# Minibinder substitutions against a DUF3168 domain-containing protein from Eubacteriales

Target sequence: MLNEILTILKADSELYSLLGATVSDSKIYMNQGKAETCISYKYSIISSDGIKAQSKLEMNCISPDYGKAESILSRVKQLLITVGNKQLNNDILNVALNGGGSLFIEETKQHIIKAYFILSIRERMI

Starting binder: EKIFYANVSTILAAESEEEALRKGREFIREVKAEFRSYSRLQQFNDEISIFRDLKGRLRADVDVMGAGKGKPPRLDFEDASVSYLN

The two are predicted to dock like this:
Amino acid sequence: MLNEILTILKADSELYSLLGATVSDSKIYMNQGKAETCISYKYSIISSDGIKAQSKLEMNCISPDYGKAESILSRVKQLLITVGNKQLNNDILNVALNGGGSLFIEETKQHIIKAYFILSIRERMI
Amino acid sequence: EKIFYANVSTILAAESEEEALRKGREFIREVKAEFRSYSRLQQFNDEISIFRDLKGRLRADVDVMGAGKGKPPRLDFEDASVSYLN
Repeated sequence: MLNEILTILKADSELYSLLGATVSDSKIYMNQGKAETCISYKYSIISSDGIKAQSKLEMNCISPDYGKAESILSRVKQLLITVGNKQLNNDILNVALNGGGSLFIEETKQHIIKAYFILSIRERMI
Repeated sequence: EKIFYANVSTILAAESEEEALRKGREFIREVKAEFRSYSRLQQFNDEISIFRDLKGRLRADVDVMGAGKGKPPRLDFEDASVSYLN
């Protein structure tokens, strides 16, 4: 599930450009950001009943430029909502934006704009 | 000196929106108190978002973003992470 989402995000040319990504460095990292402009993400399972599951995807959009961080998040929202609406892999039933926040880190001059999504997922094991 | 960014979250059960907010605010206070015990510089953002789970039960998703200088707190919360920004 997470791998499918990451593939969609990494394949998007607009997000690639916004992040300043390269072939060897997508600028999309698990847990810990490793660049001035990047995404860090965290994925966890909330619940499962054996047929459906809910999970939380946390996205931290990081940049020294607030407008850049906001544009990165905006594109992520568009891509994830499209996945949920079009059922591109048959297992993601819904993607809902459930909240977020922001910080400015004075010492590093980076903005962090966070959103998290609640995913409804069809489980393959019954 | 290193600058850390920490994210602490939890998912809480509640029977009403009022209970969800009350429990969420209590969690936020606990997290902020933990950060203040261990760091010199405190920057916070927090949010409580309410949703219904698969069984229709109210849940509060509570998130605290914190940043500071020096030694980050020992975060004993299950859903916590710490990053260094420099």

The site lay mostly on the target's β-strands. It included hydrophobic I46, L103 and Y116, charged K42, K56, E58 and K114, and the glycine-rich stretch from N98 to S102, with Q32 and E107 in nearby loops. The binder faced it with a four-stranded sheet. Nothing was assayed: all structures and effects on binding were computed. Each mutant was built on the incumbent, the best design so far, and compared with it.

## 1. D53V, D61E, M65Q

In the calculations, D53V, D61E and M65Q together appeared to compromise binding. Binder D53, on strand 2, had only grazed target Q54. On strand 3, D61 had formed a salt bridge with target K56, and M65 had rested against G101–L103, I112 and K114. Glutamine may have been too polar for that patch, but the mutant could not be placed reliably and no substitution was isolated.

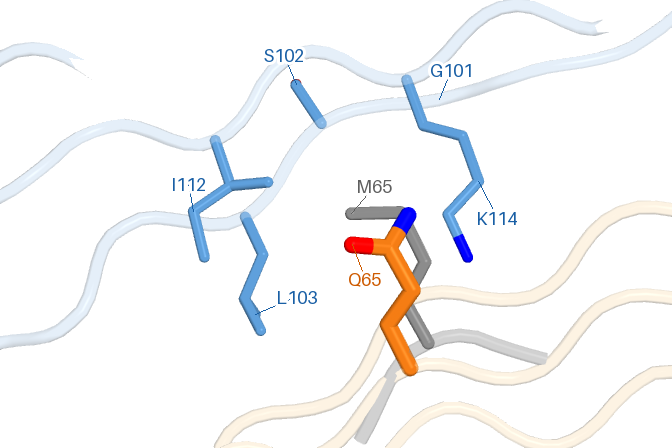
M65Q near target G101–L103, I112 and K114, with the old side chain gray, the new one orange and target residues blue. These views use one predicted model apiece and draw its polar contacts as dashes; the text goes by what most predictions agree on, which may be fewer bonds.

## 2. Q43L, D61W, A80E

As a result of Q43L, D61W and A80E, predicted affinity was lost. Leucine could not replace the hydrogen bond from binder Q43, on strand 2, to the target's F104 backbone, nor tryptophan D61's salt bridge. A80, on strand 4, had scarcely reached target K42. The binding geometry was uncertain, and any of the three could have been responsible.

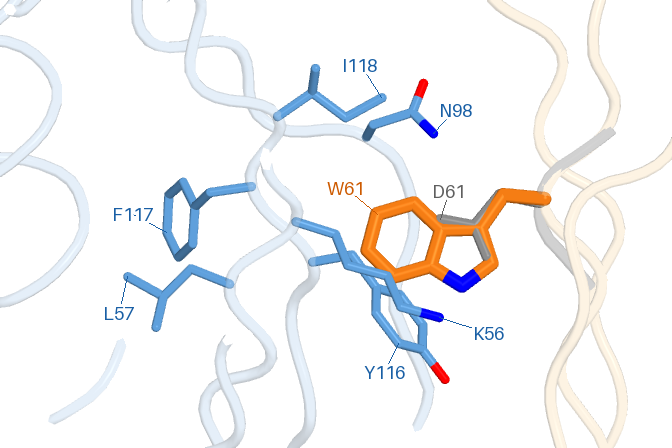
D61W beside target K56, N98 and Y116.

## 3. D53Y

With D53Y introduced, modelled affinity fell sharply. No dependable placement emerged. Binder D53's marginal contact with target Q54 did not explain so large an effect; the aspartate may have supported the binder's own shape at the end of strand 2.

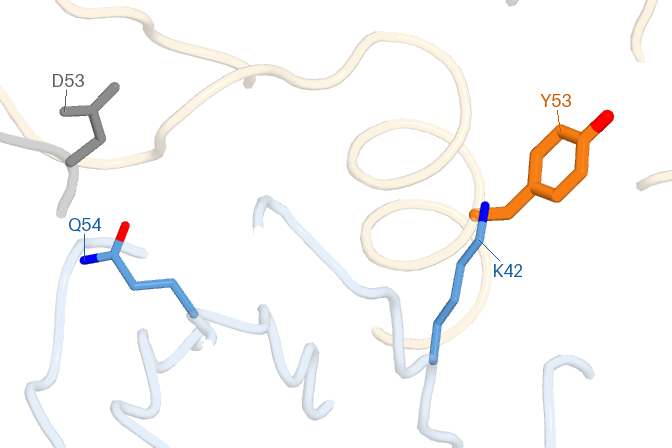
D53Y laid onto the incumbent's pose, with target K42 and Q54.

## 4. Y84T

Y84T appeared to weaken binding in the model. Binder Y84, on strand 4, had only brushed target G33, yet the smaller threonine left the complex poorly defined. The contacts offered no explanation.

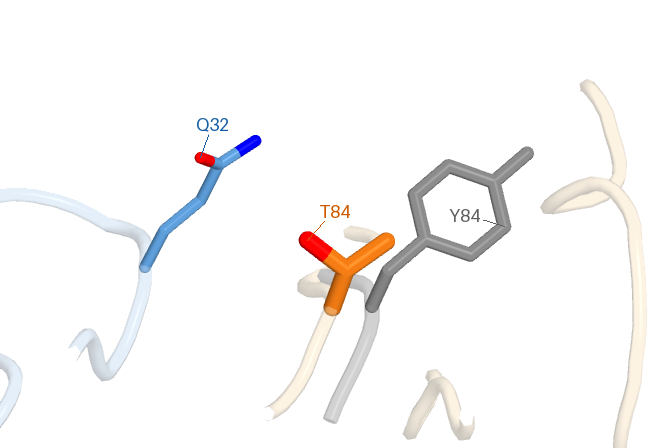
Y84T near target Q32.

## 5. D63N

As a result of D63N, predicted affinity was neither gained nor lost. Binder D63, on strand 3, had formed salt bridges with target K56 and K114 while sitting close to the like-charged E58. Asparagine gave up attraction and repulsion alike, stayed against target Y116 and added a hydrogen bond to it. These effects plausibly cancelled, and the starting design remained the incumbent.

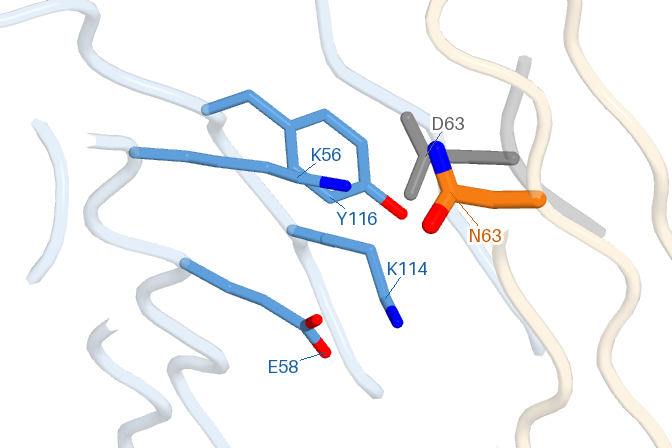
D63N among target K56, E58, K114 and Y116.

## 6. N45Y

With N45Y introduced, computed affinity fell. Binder N45, on strand 2, had lain against target S102 and hydrogen-bonded to its backbone. The mutant had no trustworthy placement, but a bulky ring probably could not reproduce the short amide's close approach.

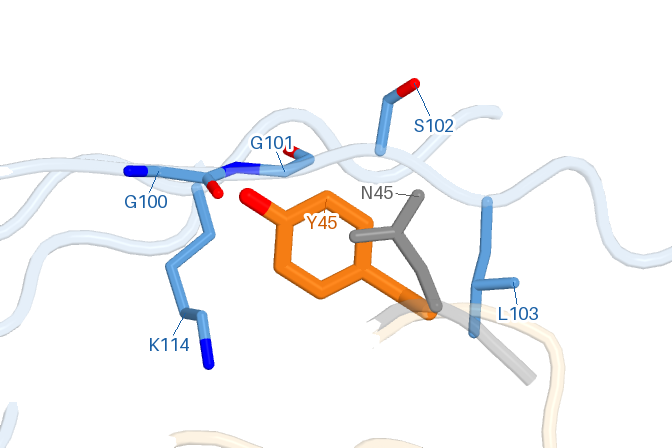
N45Y laid onto the incumbent's pose, beside target G100–L103.

## 7. E47M, D61N, S83R

In the calculations, E47M, D61N and S83R together appeared to boost binding. On binder strand 2, M47 gave up glutamate's hydrogen bond to the target's G100 backbone, but still covered G99 and G100 and now reached Y116. Glycines leave a flat, exposed surface that a flexible nonpolar chain can cover without burying a charge.

Binder N61 exchanged the K56 salt bridge for hydrogen bonds to the side chain and backbone of target N98, which binder S49, I50 and F51 also engaged more fully. On strand 4, R83 kept serine's contacts with target Q32 and the N31 backbone, adding a hydrogen bond to S40 and a salt bridge with E58. Binder D63 lost its bridge to target K56. Credit could not be divided, and all three substitutions entered the new incumbent.

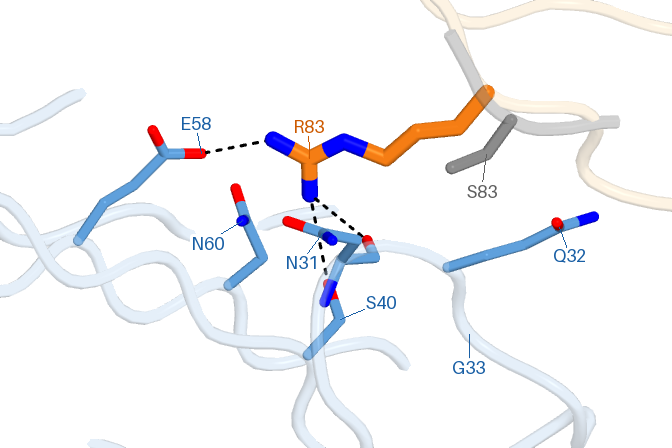
S83R with target N31, Q32, S40 and E58.

## 8. I11G

As a result of I11G, much predicted affinity was lost. Binder I11, on strand 1, had made hydrophobic contact with target I46. Glycine removed that side chain and may also have loosened the strand, although the complex was too uncertain to show either effect.

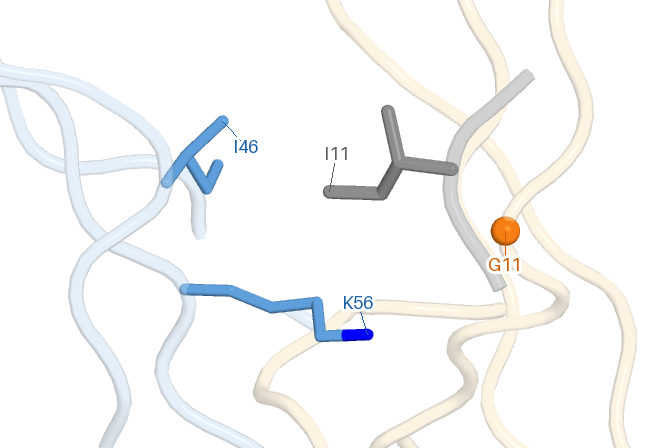
I11G laid onto the incumbent's pose, with target I46 and K56.

## 9. I3R

With I3R introduced, modelled affinity fell steeply. Binder I3, early in strand 1, had leaned on target loop residues E107 and T108. Arginine might have seemed a natural partner for E107, but no reliable arrangement was found. Its long, charged chain may have been hard to accommodate.

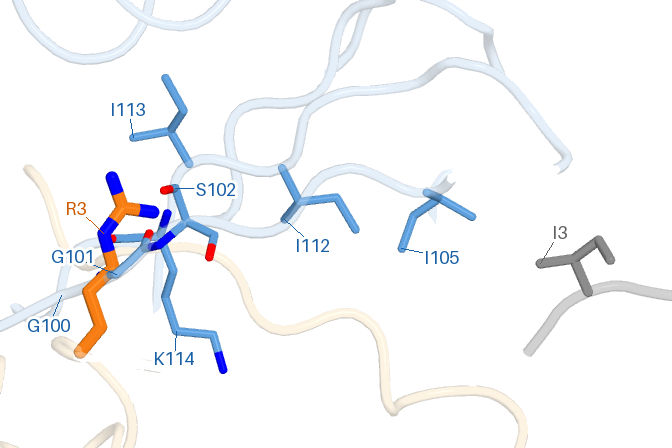
I3R laid onto the incumbent's pose, near target I105, I112 and K114.

## 10. I3H

I3H appeared to strengthen binding in the model. The binder's histidine kept the contact with target E107 and dropped T108. Elsewhere, binder Q43 met target L103, N45 settled against S102 and N61 gained a hydrogen bond to K56, while D79 lost a salt bridge with K42. The compact, largely neutral ring may have let the whole sheet seat better. This mutant became the incumbent.

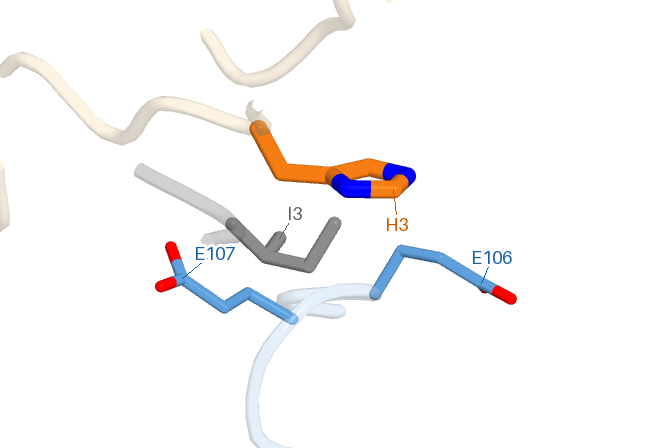
I3H beside target E106 and E107, with the old binder laid onto the new pose.

## 11. F44H, N45G, N61H

As a result of F44H, N45G and N61H, a large amount of predicted affinity was lost. Binder position 44, on strand 2, only skimmed target L103 with either ring. H61 still hydrogen-bonded to target K56 and N98 and now lay against K56 and Y116, but missed the N98 backbone. G45 lost hold of target S102 entirely. That loss was a plausible cause, given N45Y, but it was not isolated.

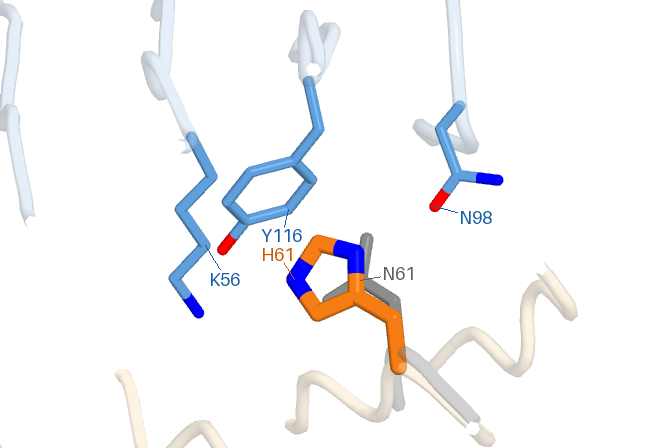
N61H with target K56, N98 and Y116.

## 12. I50L

With I50L introduced, computed affinity dropped heavily, and the mutant's position on the target was unresolved. Binder I50, on strand 2, had hydrogen-bonded to target N98 through its backbone, which leucine could also do in principle. The β-branched isoleucine may have been better at holding the strand in shape.

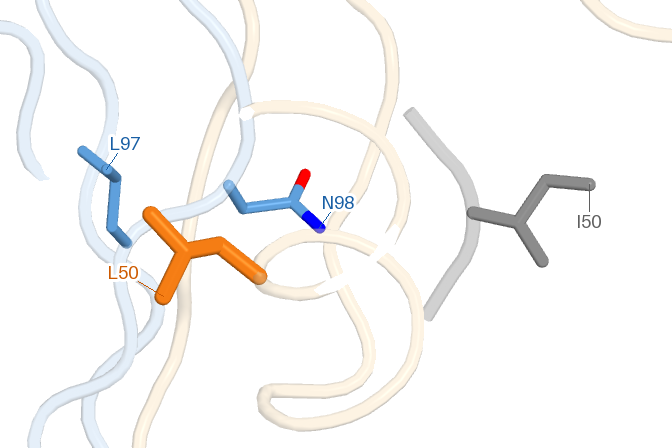
I50L laid onto the incumbent's pose, beside target L97 and N98.

## 13. Q43I

In the calculations, Q43I appeared to compromise binding. Binder Q43 had rested against target L103, whereas isoleucine made no lasting contact. Binder N45 and M65 also lost some contact with target S102 and G101, respectively. Glutamine's reach seemed to matter more here than added hydrophobicity.

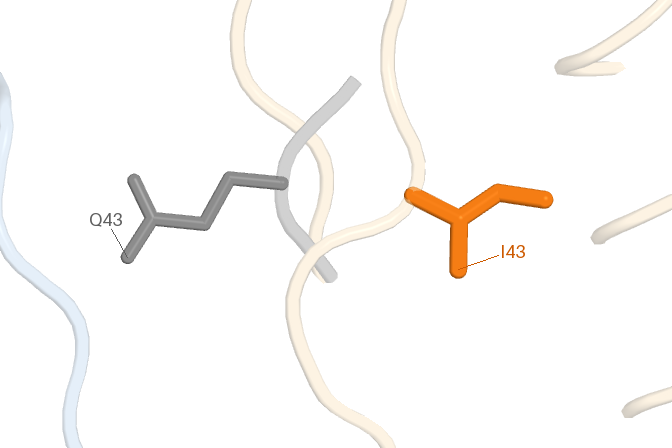
Q43I with the old binder laid onto the new pose and no target residue close enough to draw.

## 14. Q42P, M65F, R83S

As a result of Q42P, M65F and R83S, predicted affinity was essentially unchanged. Binder position 42, on strand 2, made no persistent target contact before or after. F65 covered target G101, L103 and K114 as methionine had, missing only S102. S83 touched target Q32 and gave up arginine's N31 hydrogen bond and E58 salt bridge, but also its unfavorable proximity to K114. Gains and losses may have offset each other, and the incumbent stayed.

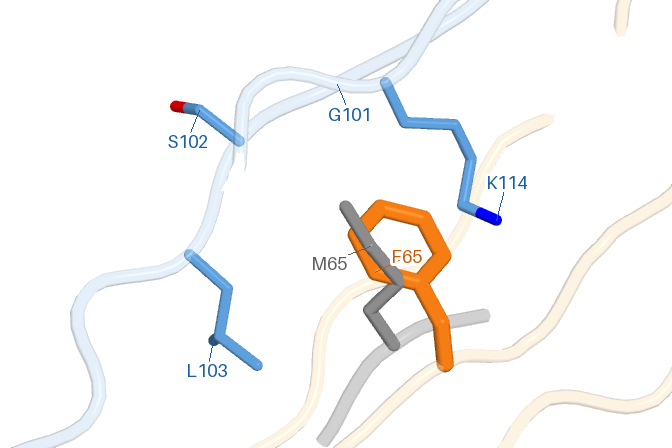
M65F against target G101–L103 and K114.

## 15. D63N

With D63N introduced into the current incumbent, modelled affinity rose. Binder N63 kept aspartate's contacts with target K114 and Y116, including the Y116 hydrogen bond, but not the K114 salt bridge. Binder S9 gained a hydrogen bond to Y116 and D79 regained target K42, while R83 no longer lay near target E58 or K114.

The same substitution had been neutral in mutant 5. By now D63 no longer bridged to target K56, so removing its charge probably cost less. D63N was carried forward.

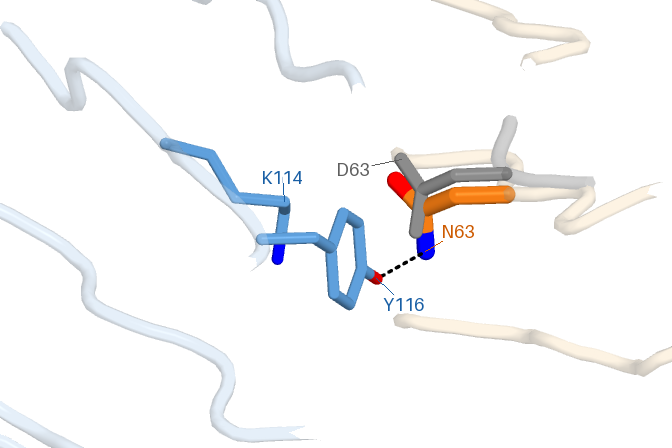
D63N with target K114 and Y116.

## 16. F51D

F51D appeared to compromise binding severely in the model. Binder F51, on strand 2, had spread across target I46, Q54, N98 and I118. No credible complex resulted, probably because a small, charged side chain could neither fill nor suit this partly hydrophobic patch.

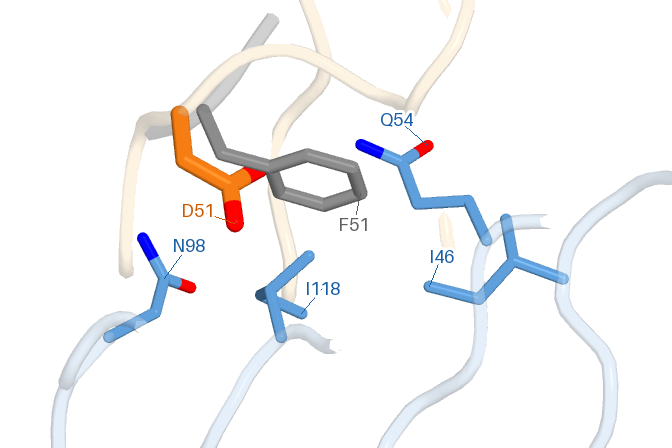
F51D laid onto the incumbent's pose, with target I46, Q54, N98 and I118.

## 17. R59K

As a result of R59K, predicted affinity was neither gained nor lost. Binder R59, on strand 3, had only grazed target I46, and lysine kept the charge without any consistent contact. Little seemed to be at stake, and the incumbent stayed.

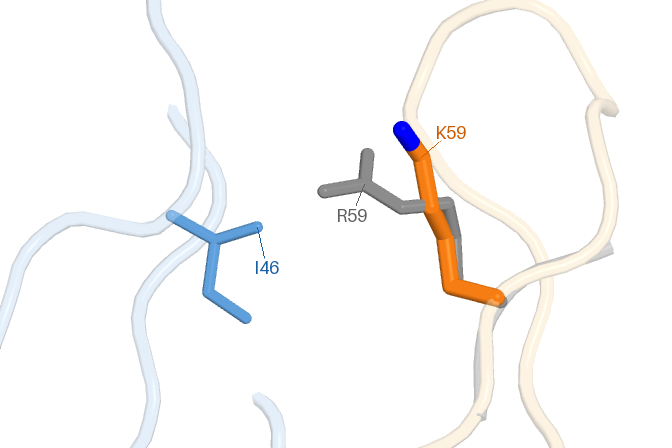
R59K near target I46.

## 18. D79M

With D79M introduced, computed affinity fell sharply. Binder D79, in a loop, had formed a salt bridge with target K42. Methionine made no stable contact, and binder S9 lost its hydrogen bond to target Y116. Since the bridge had been absent from the improved mutant 10, the aspartate may also have helped shape the loop.

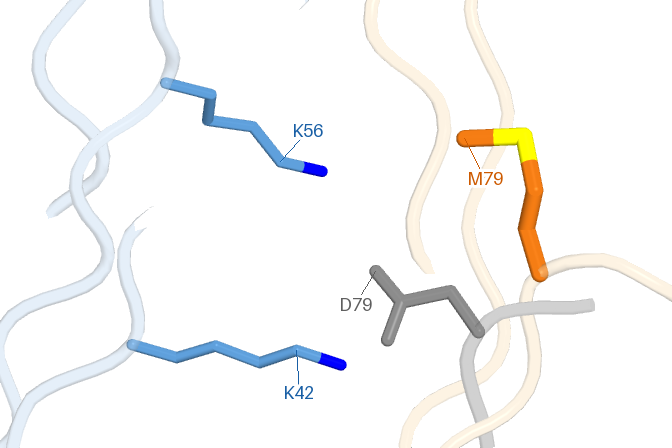
D79M with target K42 and K56.

## 19. N61R, A67L, R83Y

In the calculations, N61R, A67L and R83Y together appeared to weaken binding greatly. Binder N61 had hydrogen-bonded to target K56 and N98, A67 on strand 3 had just reached L103, and R83 had lain against Q32. Arginine beside K56 may have been repelled, but the placement was unreliable and the causes inseparable.

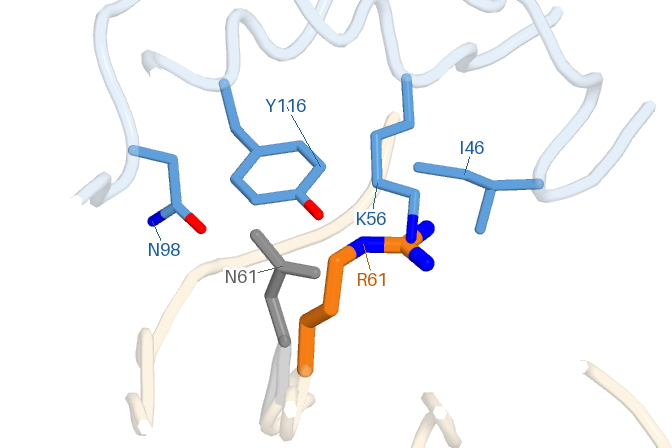
N61R laid onto the incumbent's pose, with target K56, N98 and Y116.

## The best design

Mutant 15 was best overall, carrying I3H, E47M, D61N, D63N and S83R. It was predicted to bind far better than the starting design, with a confidently modelled interface.

Final binder: EKHFYANVSTILAAESEEEALRKGREFIREVKAEFRSYSRLQQFNDMISIFRDLKGRLRANVNVMGAGKGKPPRLDFEDASVRYLN

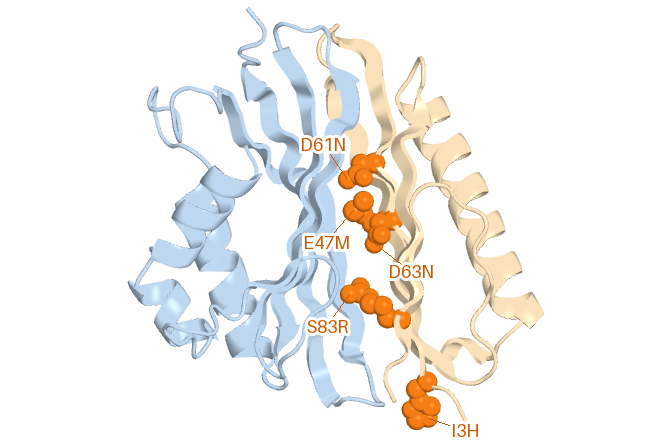
The final complex, with the target pale blue, the binder pale orange and side chains differing from the start as orange spheres.

## What this target wanted

The predictions favored hydrophobic binder residues I11 and F51 over target I46, and M47 and M65 along the stretch from G99 to L103. M47 arrived with other substitutions, and phenylalanine was tolerated at 65 within a combination.

Polar sites favored neutral amides on the binder: Q43 at target L103, N45 at S102, N61 at K56 and N98, and N63 at Y116. N61 was never tested alone, and N63 helped only in the later background. Histidine suited binder position 3 beside target E107, and aspartate suited 79 opposite K42. Lysine could replace binder R59, and R83 was not shown to be essential.

The predictions disfavored arginine at binder position 3, glycine at 11, isoleucine at 43, tyrosine at 45, aspartate at 51 and methionine at 79. They also favored leaving binder I50, D53 and Y84 intact, although those side chains made little direct contact with the target.